Minibinder replacements against a DUF1657 domain-containing protein

Target, a DUF1657 domain-containing protein from Bacillota: MTVASKVKQAFASLKTAQSQIEQYSWYHPDEQAKEHFQTSKHDLQSIIEDMEQRIKEIEFEEPQFKGF

Starting binder: SKNSENQLKVMLIAITAATFLIKKAKSPETALIILETVVSILSYVLDAIKASKEKPLTDEDVEEVEETTQEKVDETLEAIN

The two are predicted to dock like this:
């Protein structure tokens, strides 16, 4: 298993955990705190997308990192 | 390349720490603290990857990322106790 494959498995686990933490935002009584949740969640998603794009670039440029 | 390998390693460090922290969430208040830390850790690592276009990441840089990430995790664990 390559380092890239390990990172992809870690992303799958992170995305599962992300959906679990989202449920807590539904219960928060403070609307300002809910807004902070949504902003932080959006930032997290954007960062994940940028990292996933970097992984795709590495695999395209250096096929030895492609795993099974 | 060594730089690409180290980019992947720092991603793995950050993502593993983030997942660990998210699993500690047990209330809306602790979940918000944890989410903010997770964004901080992942942003820090993404910034390091972007900077590595000009100065490739060394093994020492990977060790620094691991130490900094662990410090943020430890601070967050104390804050949510």
């Amino acid at each position: 298993m390559t380092v890239a494959s390990k990172v992809k498995q870690a992303f799958a686990s992170l995305k599962t955990a992300q959906s679990q933490i989202e449920q807590y935002s539904w219960y928060h009584p403070d609307e300002q705190a809910k807004e902070h949740f949504q902003t932080s969640k959006h930032d997290l998603q954007s960062i994940i997308e940028d990292m996933e794009q970097r992984i795709k670039e590495i695999e395209f440029e250096e096929p030895q990192f492609k795993g099974f | 390349s060594k730089n690409s390998e180290n980019q992947l390693k720092v991603m793995l460090i950050a993502i593993t720490a983030a997942t660990f922290l998210i699993k500690k969430a047990k209330s809306p208040e602790t979940a918000l603290i944890i989410l903010e830390t997770v964004v901080s850790i992942l942003s820090y690592v993404l910034d390091a990857i972007k900077a590595s276009k000009e100065k490739p990441l060394t093994d020492e840089d990977v060790e620094e990322v691991e130490e900094t990430t662990q410090e943020k995790v430890d601070e967050t664990l104390e804050a949510i106790n």

All structures and outcomes below were predicted by computation rather than measured, and real binding may differ.

1. The first replacement, p.Leu32Ile, changed a binder helix 2 residue resting on target His36 and Phe37. The predicted interaction was essentially unaffected, so the starting binder remained the template, the best design so far. Ile32 touched target Ala33 and Phe37, suggesting that either isomer suited this patch.

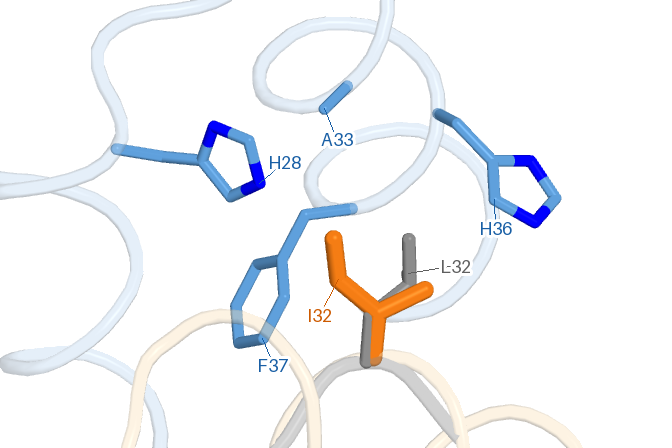
Binder p.Leu32Ile, old side chain gray and new orange, with target His28, Ala33, His36 and Phe37 in blue. These views use one predicted model apiece and draw its polar contacts as dashes; the text counts only contacts that most of the models share.

2. In helix 2, p.Ile34Tyr replaced a residue touching target Ile21. The replacement did not appreciably alter modelled binding. Tyr34 found no stable partner, and binder Ala25 stopped packing against target Tyr24, so these contacts seemed dispensable.

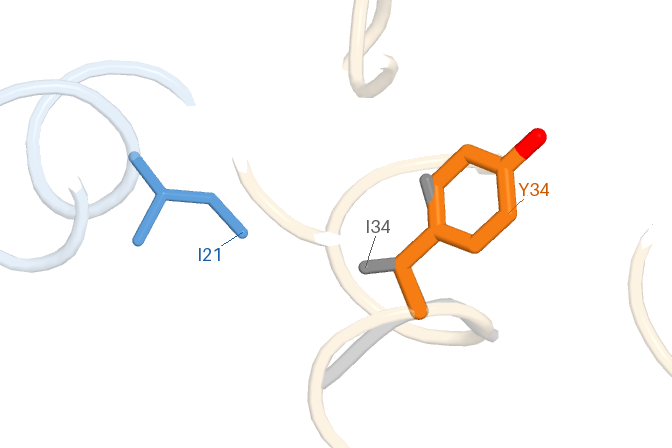
Binder p.Ile34Tyr beside target Ile21.

3. Binder Val39, in helix 2, lay against target Ser40 and Leu44 before p.Val39Ser. The variant roughly matched the template in predicted binding. Serine only grazed target Ser40, Leu44 and Ile47, implying that valine's packing had contributed little.

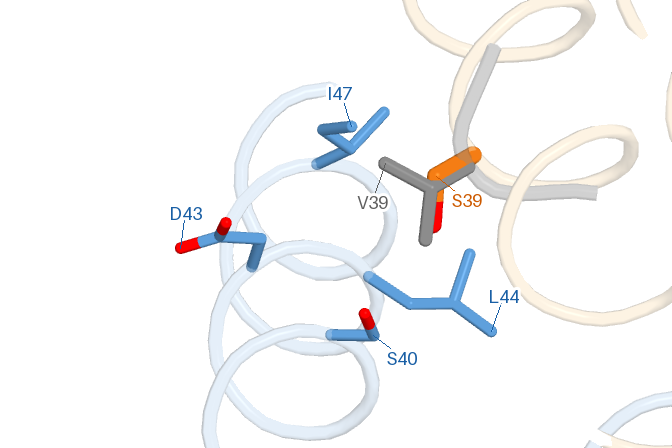
Binder p.Val39Ser with target Ser40, Asp43, Leu44 and Ile47.

4. This step paired p.Ser27Leu, at a loop residue brushing target Tyr24, with p.Leu42Tyr, at a helix 2 residue contacting target Met51. The modelled interaction suffered. Leu27 stayed peripheral, while Tyr42 reached target Leu14, Leu44, Ile47 and Ile48, and binder Leu8, Thr19 and Ala25 lost contacts. A bulky ring with a hydroxyl may have disturbed this nonpolar surface, though neither replacement was tested alone.

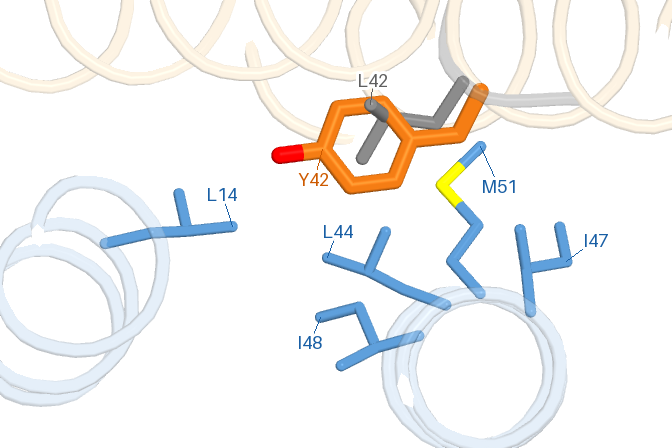
Binder p.Leu42Tyr among target Leu14, Leu44, Ile47, Ile48 and Met51.

5. In helix 1, p.Gln7Glu changed a hydrogen-bond partner of target Arg54, and p.Ala18Ile enlarged a residue just reaching target Leu14. Together they reduced predicted binding. Glu7 formed a salt bridge with that arginine and Ile18 packed against that leucine, while binder Leu8 lost target Val7. These mostly favorable-looking changes did not explain the decline.

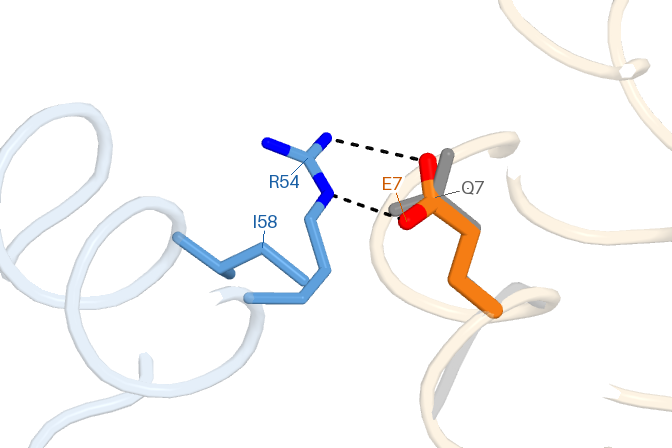
Binder p.Gln7Glu with target Arg54 and Ile58.

6. Replacements p.Ser1Tyr and p.Ile49Phe altered the binder's N-terminal residue, hydrogen-bonded to target Glu62, and a helix 2 residue grazing target Arg54. In the prediction, the variant fell far short of the template. Phe49 packed against target Arg54 and Ile58, but Tyr1 made only glancing contacts, and binder Gln7 lost its hydrogen bond to target Arg54. Losing polar anchors at this end plausibly outweighed the added packing.

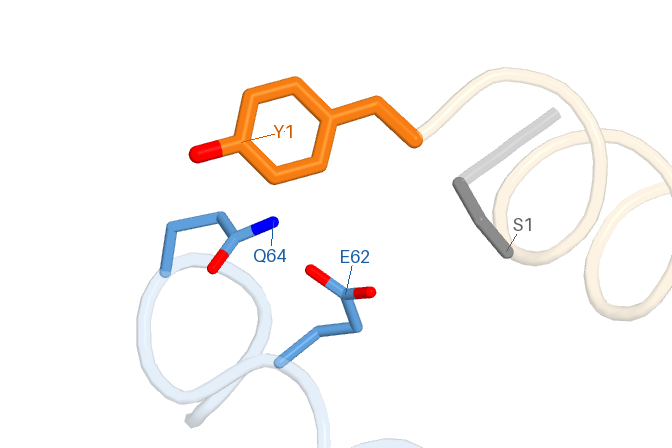
Binder p.Ser1Tyr near target Glu62 and Gln64.

7. With p.Ala31Met, a long side chain replaced a small helix 2 residue nestled against target Ile21, Tyr24 and Phe37. The computed interaction suffered greatly. Met31 kept those partners, but binder Ala25 lost its packing against target Ile21 and Tyr24 and its backbone hydrogen bond to the latter. Methionine probably crowded the site and displaced the neighboring loop.

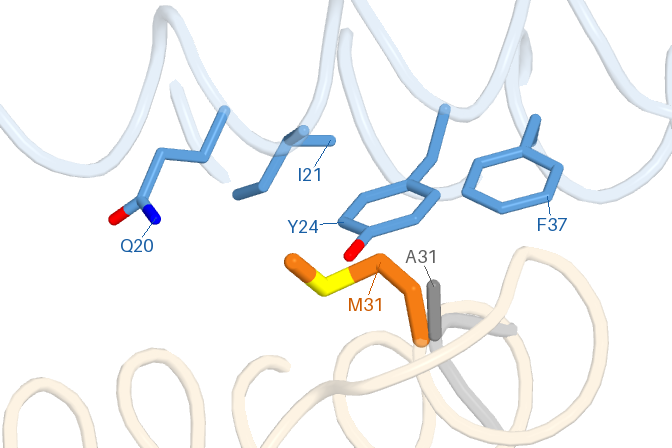
Binder p.Ala31Met with target Gln20, Ile21, Tyr24 and Phe37.

8. Helix 2 received p.Leu46Phe and p.Lys50Arg; the leucine had contacted target Ile47, Asp50 and Met51, and the lysine had skimmed target Asp50. The pair left expected binding about the same. Phe46 retained target Asp50 and Met51, while Arg50 had no lasting partner. This stretch apparently tolerated larger residues of similar chemistry.

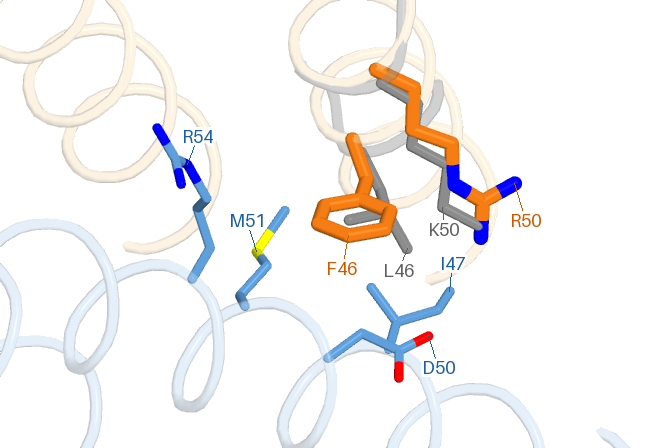
Binder p.Leu46Phe and p.Lys50Arg with target Ile47, Asp50, Met51 and Arg54.

9. Here p.Ser1Tyr accompanied p.Pro28Ile. Binder Ser1 had hydrogen-bonded to target Glu62, and Pro28, at the start of binder helix 2, had touched target Tyr24, Tyr27 and His28. The variant was predicted to underperform the template badly. It could not be placed reliably on the target, leaving no contacts to interpret. The tyrosine shared with step 6 was a suspect, but was not isolated.

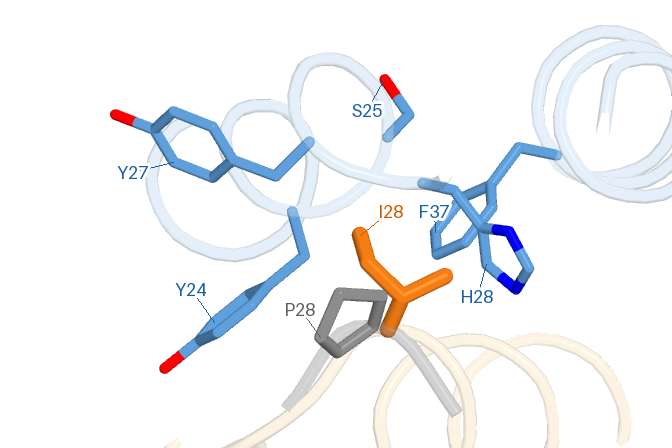
Binder p.Pro28Ile, overlaid on the template's pose, with target Tyr24, Tyr27 and His28.

10. Replacement p.Glu36Asp shortened a helix 2 residue in marginal contact with target His36 and Ser40. The predicted interaction benefited, and the variant became the template. Binder Asp36 hydrogen-bonded to both residues and packed against the histidine. The shorter, less flexible side chain probably held its carboxylate better placed for these polar partners.

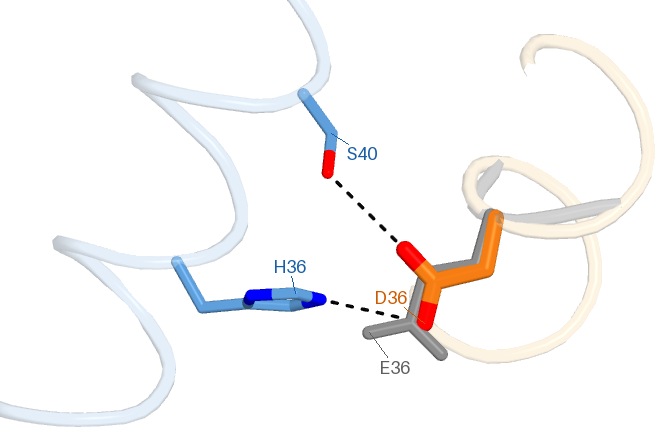
Binder p.Glu36Asp with target His36 and Ser40.

11. This step combined p.Ile15Asp, in helix 1 against target Ala10, Phe11 and Leu14, with p.Leu42Ile, at a residue then touching target Leu44 and Met51. The pair sharply reduced modelled binding. No trustworthy arrangement of the complex emerged. Burying a charge in a hydrophobic patch seemed a likelier cause than exchanging leucine for its isomer, although the effects were not separated.

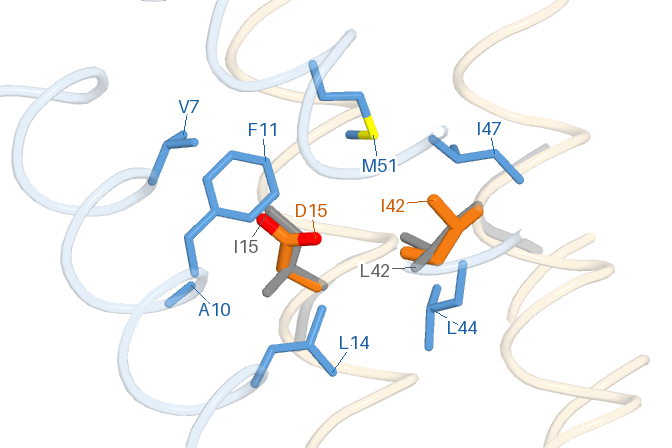
Binder p.Ile15Asp and p.Leu42Ile with target Ala10, Phe11, Leu14, Leu44 and Met51.

12. Before p.Leu8Ile and p.Leu32Ile, binder Leu8 in helix 1 sat among target Val3, Ala4, Val7, Ile58 and Phe65, and binder Leu32 against target Ala33, His36 and Phe37. The computed interaction suffered. Ile8 now met target Ala33 and His36, and Ile32 met target Val3 and Val7, as though the binder had turned end for end. Since p.Leu32Ile alone had been neutral, branching near the backbone may have fitted position 8 poorly.

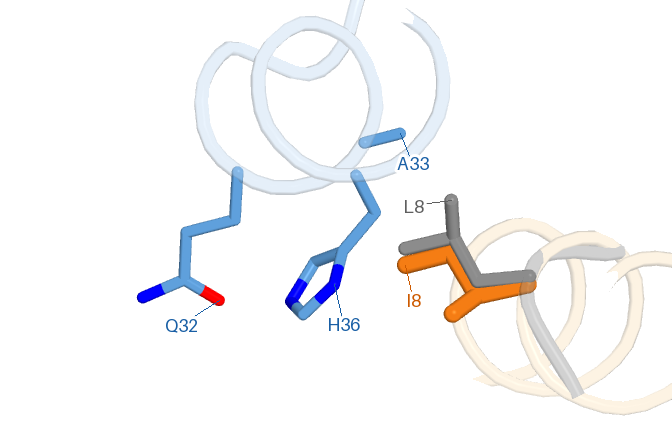
Binder p.Leu8Ile, the template overlaid on the variant's pose, with target Gln32, Ala33 and His36.

13. Replacements p.Ala25Val and p.Ile49Trp came together. The loop alanine had touched target Ile21 and Tyr24, hydrogen-bonding to the latter through its backbone; the isoleucine had brushed target Arg54. The variant underperformed the template in predicted binding. Val25 kept only the tyrosine, and Trp49 leaned on the arginine, which binder Met11 no longer touched. As in step 6, an aromatic residue at 49 may have disrupted neighboring contacts, though the valine could also have contributed.

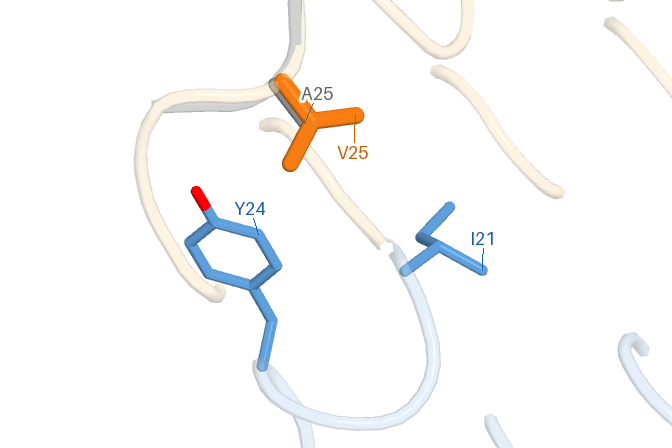
Binder p.Ala25Val with target Ile21 and Tyr24.

14. Next, p.Ile22Leu changed a helix 1 residue lying on target Ala17 and Ile21, while p.Leu32Ile again changed the partner of target Ala33, His36 and Phe37. The pair boosted expected binding, and both entered the template. Leu22 kept its partners, and Ile32 touched target His28 and Phe37. Binder Thr19 gained target Leu14, and binder Leu35 gained target Lys41 and Leu44, although other contacts lapsed. Given step 1, Leu22 or the combination probably helped the helices settle.

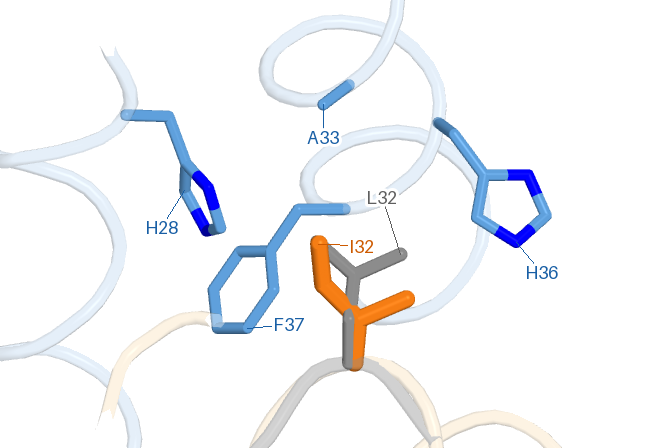
Binder p.Leu32Ile with target His28, Ala33, His36 and Phe37.

15. In helix 2, p.Pro28Leu replaced a residue then contacting target Tyr24 and His28, and p.Leu42Val one contacting target Met51. The variant was predicted to outperform the template and took its place. Leu28 spread across target Tyr24, Ser25, His28, Ala33, Lys34 and Phe37, while Val42 met target Leu44 and Ile47. Leucine plausibly filled a pocket beyond proline's reach, but the credit could not be divided.

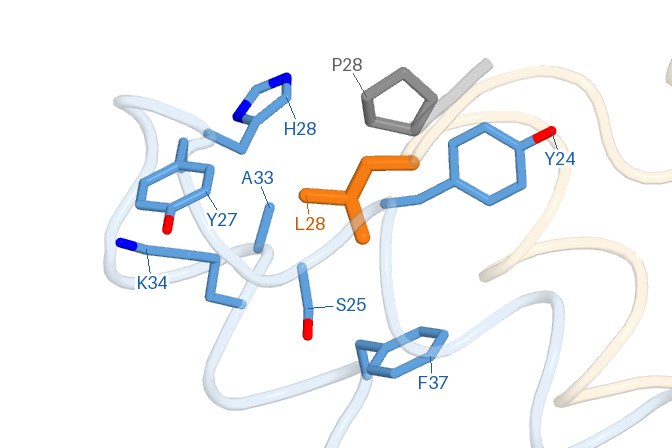
Binder p.Pro28Leu among target Tyr24, Ser25, His28, Ala33, Lys34 and Phe37.

16. Replacement p.Ser4Leu altered a helix 1 residue touching target Ile58 and Phe65 and hydrogen-bonded to target Glu62; p.Ile32Met altered one against target Ala33, His36 and Phe37. The modelled interaction suffered severely. Both new residues kept the same neighbors, but Leu4 lacked the hydrogen bond, and binder Leu22 and Asp36 lost some packing. Replacing a hydroxyl with hydrocarbon beside a carboxylate was the likelier cause, though methionine was not ruled out.

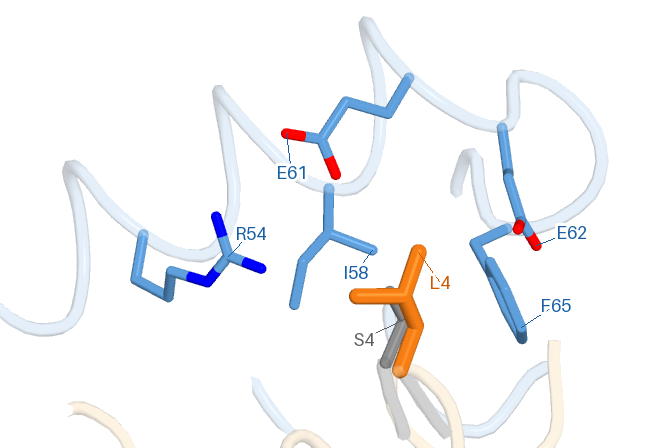
Binder p.Ser4Leu with target Ile58, Glu62 and Phe65.

The best design came from step 15 and carried p.Ile22Leu, p.Pro28Leu, p.Leu32Ile, p.Glu36Asp and p.Leu42Val. Its interface was confidently modelled, and its predicted binding was far better than the starting binder's.

Final binder: SKNSENQLKVMLIAITAATFLLKKAKSLETAIIILDTVVSIVSYVLDAIKASKEKPLTDEDVEEVEETTQEKVDETLEAIN

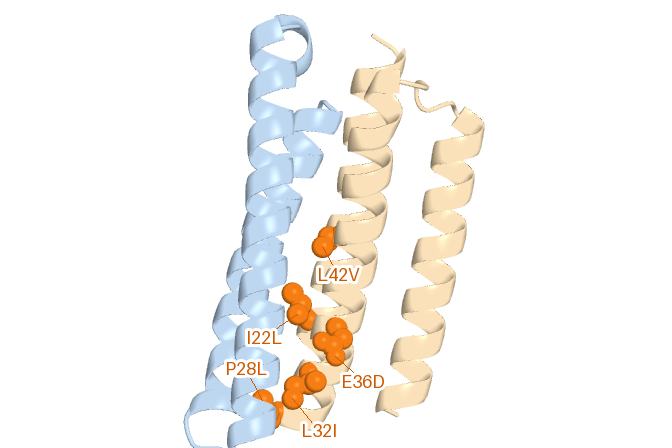
The final complex, target pale blue and binder pale orange, with side chains that differ from the start as orange spheres.

For this target, the predictions favored a hydrophobic face spanning two binder helices. Leu8, Met11, Ile15 and Leu22 on the first covered the surface from target Phe65 and Val7 to Ala17. On the second, Leu28, Ile32 and Leu35 gathered around target Phe37, with a small alanine at binder position 31 and a modest aliphatic residue at 42. Short polar side chains appeared to anchor that face: binder Ser1 and Ser4 at target Glu62, and binder Asp36 at target His36 and Ser40. Binder positions 34, 39, 46 and 50 tolerated the changes tried. The clearest thing to avoid was bulk at 31. On the weaker evidence of paired replacements, the predictions also disfavored charge at 15, isoleucine at 8, aromatic rings at 42 or 49, and large residues in place of the two serines.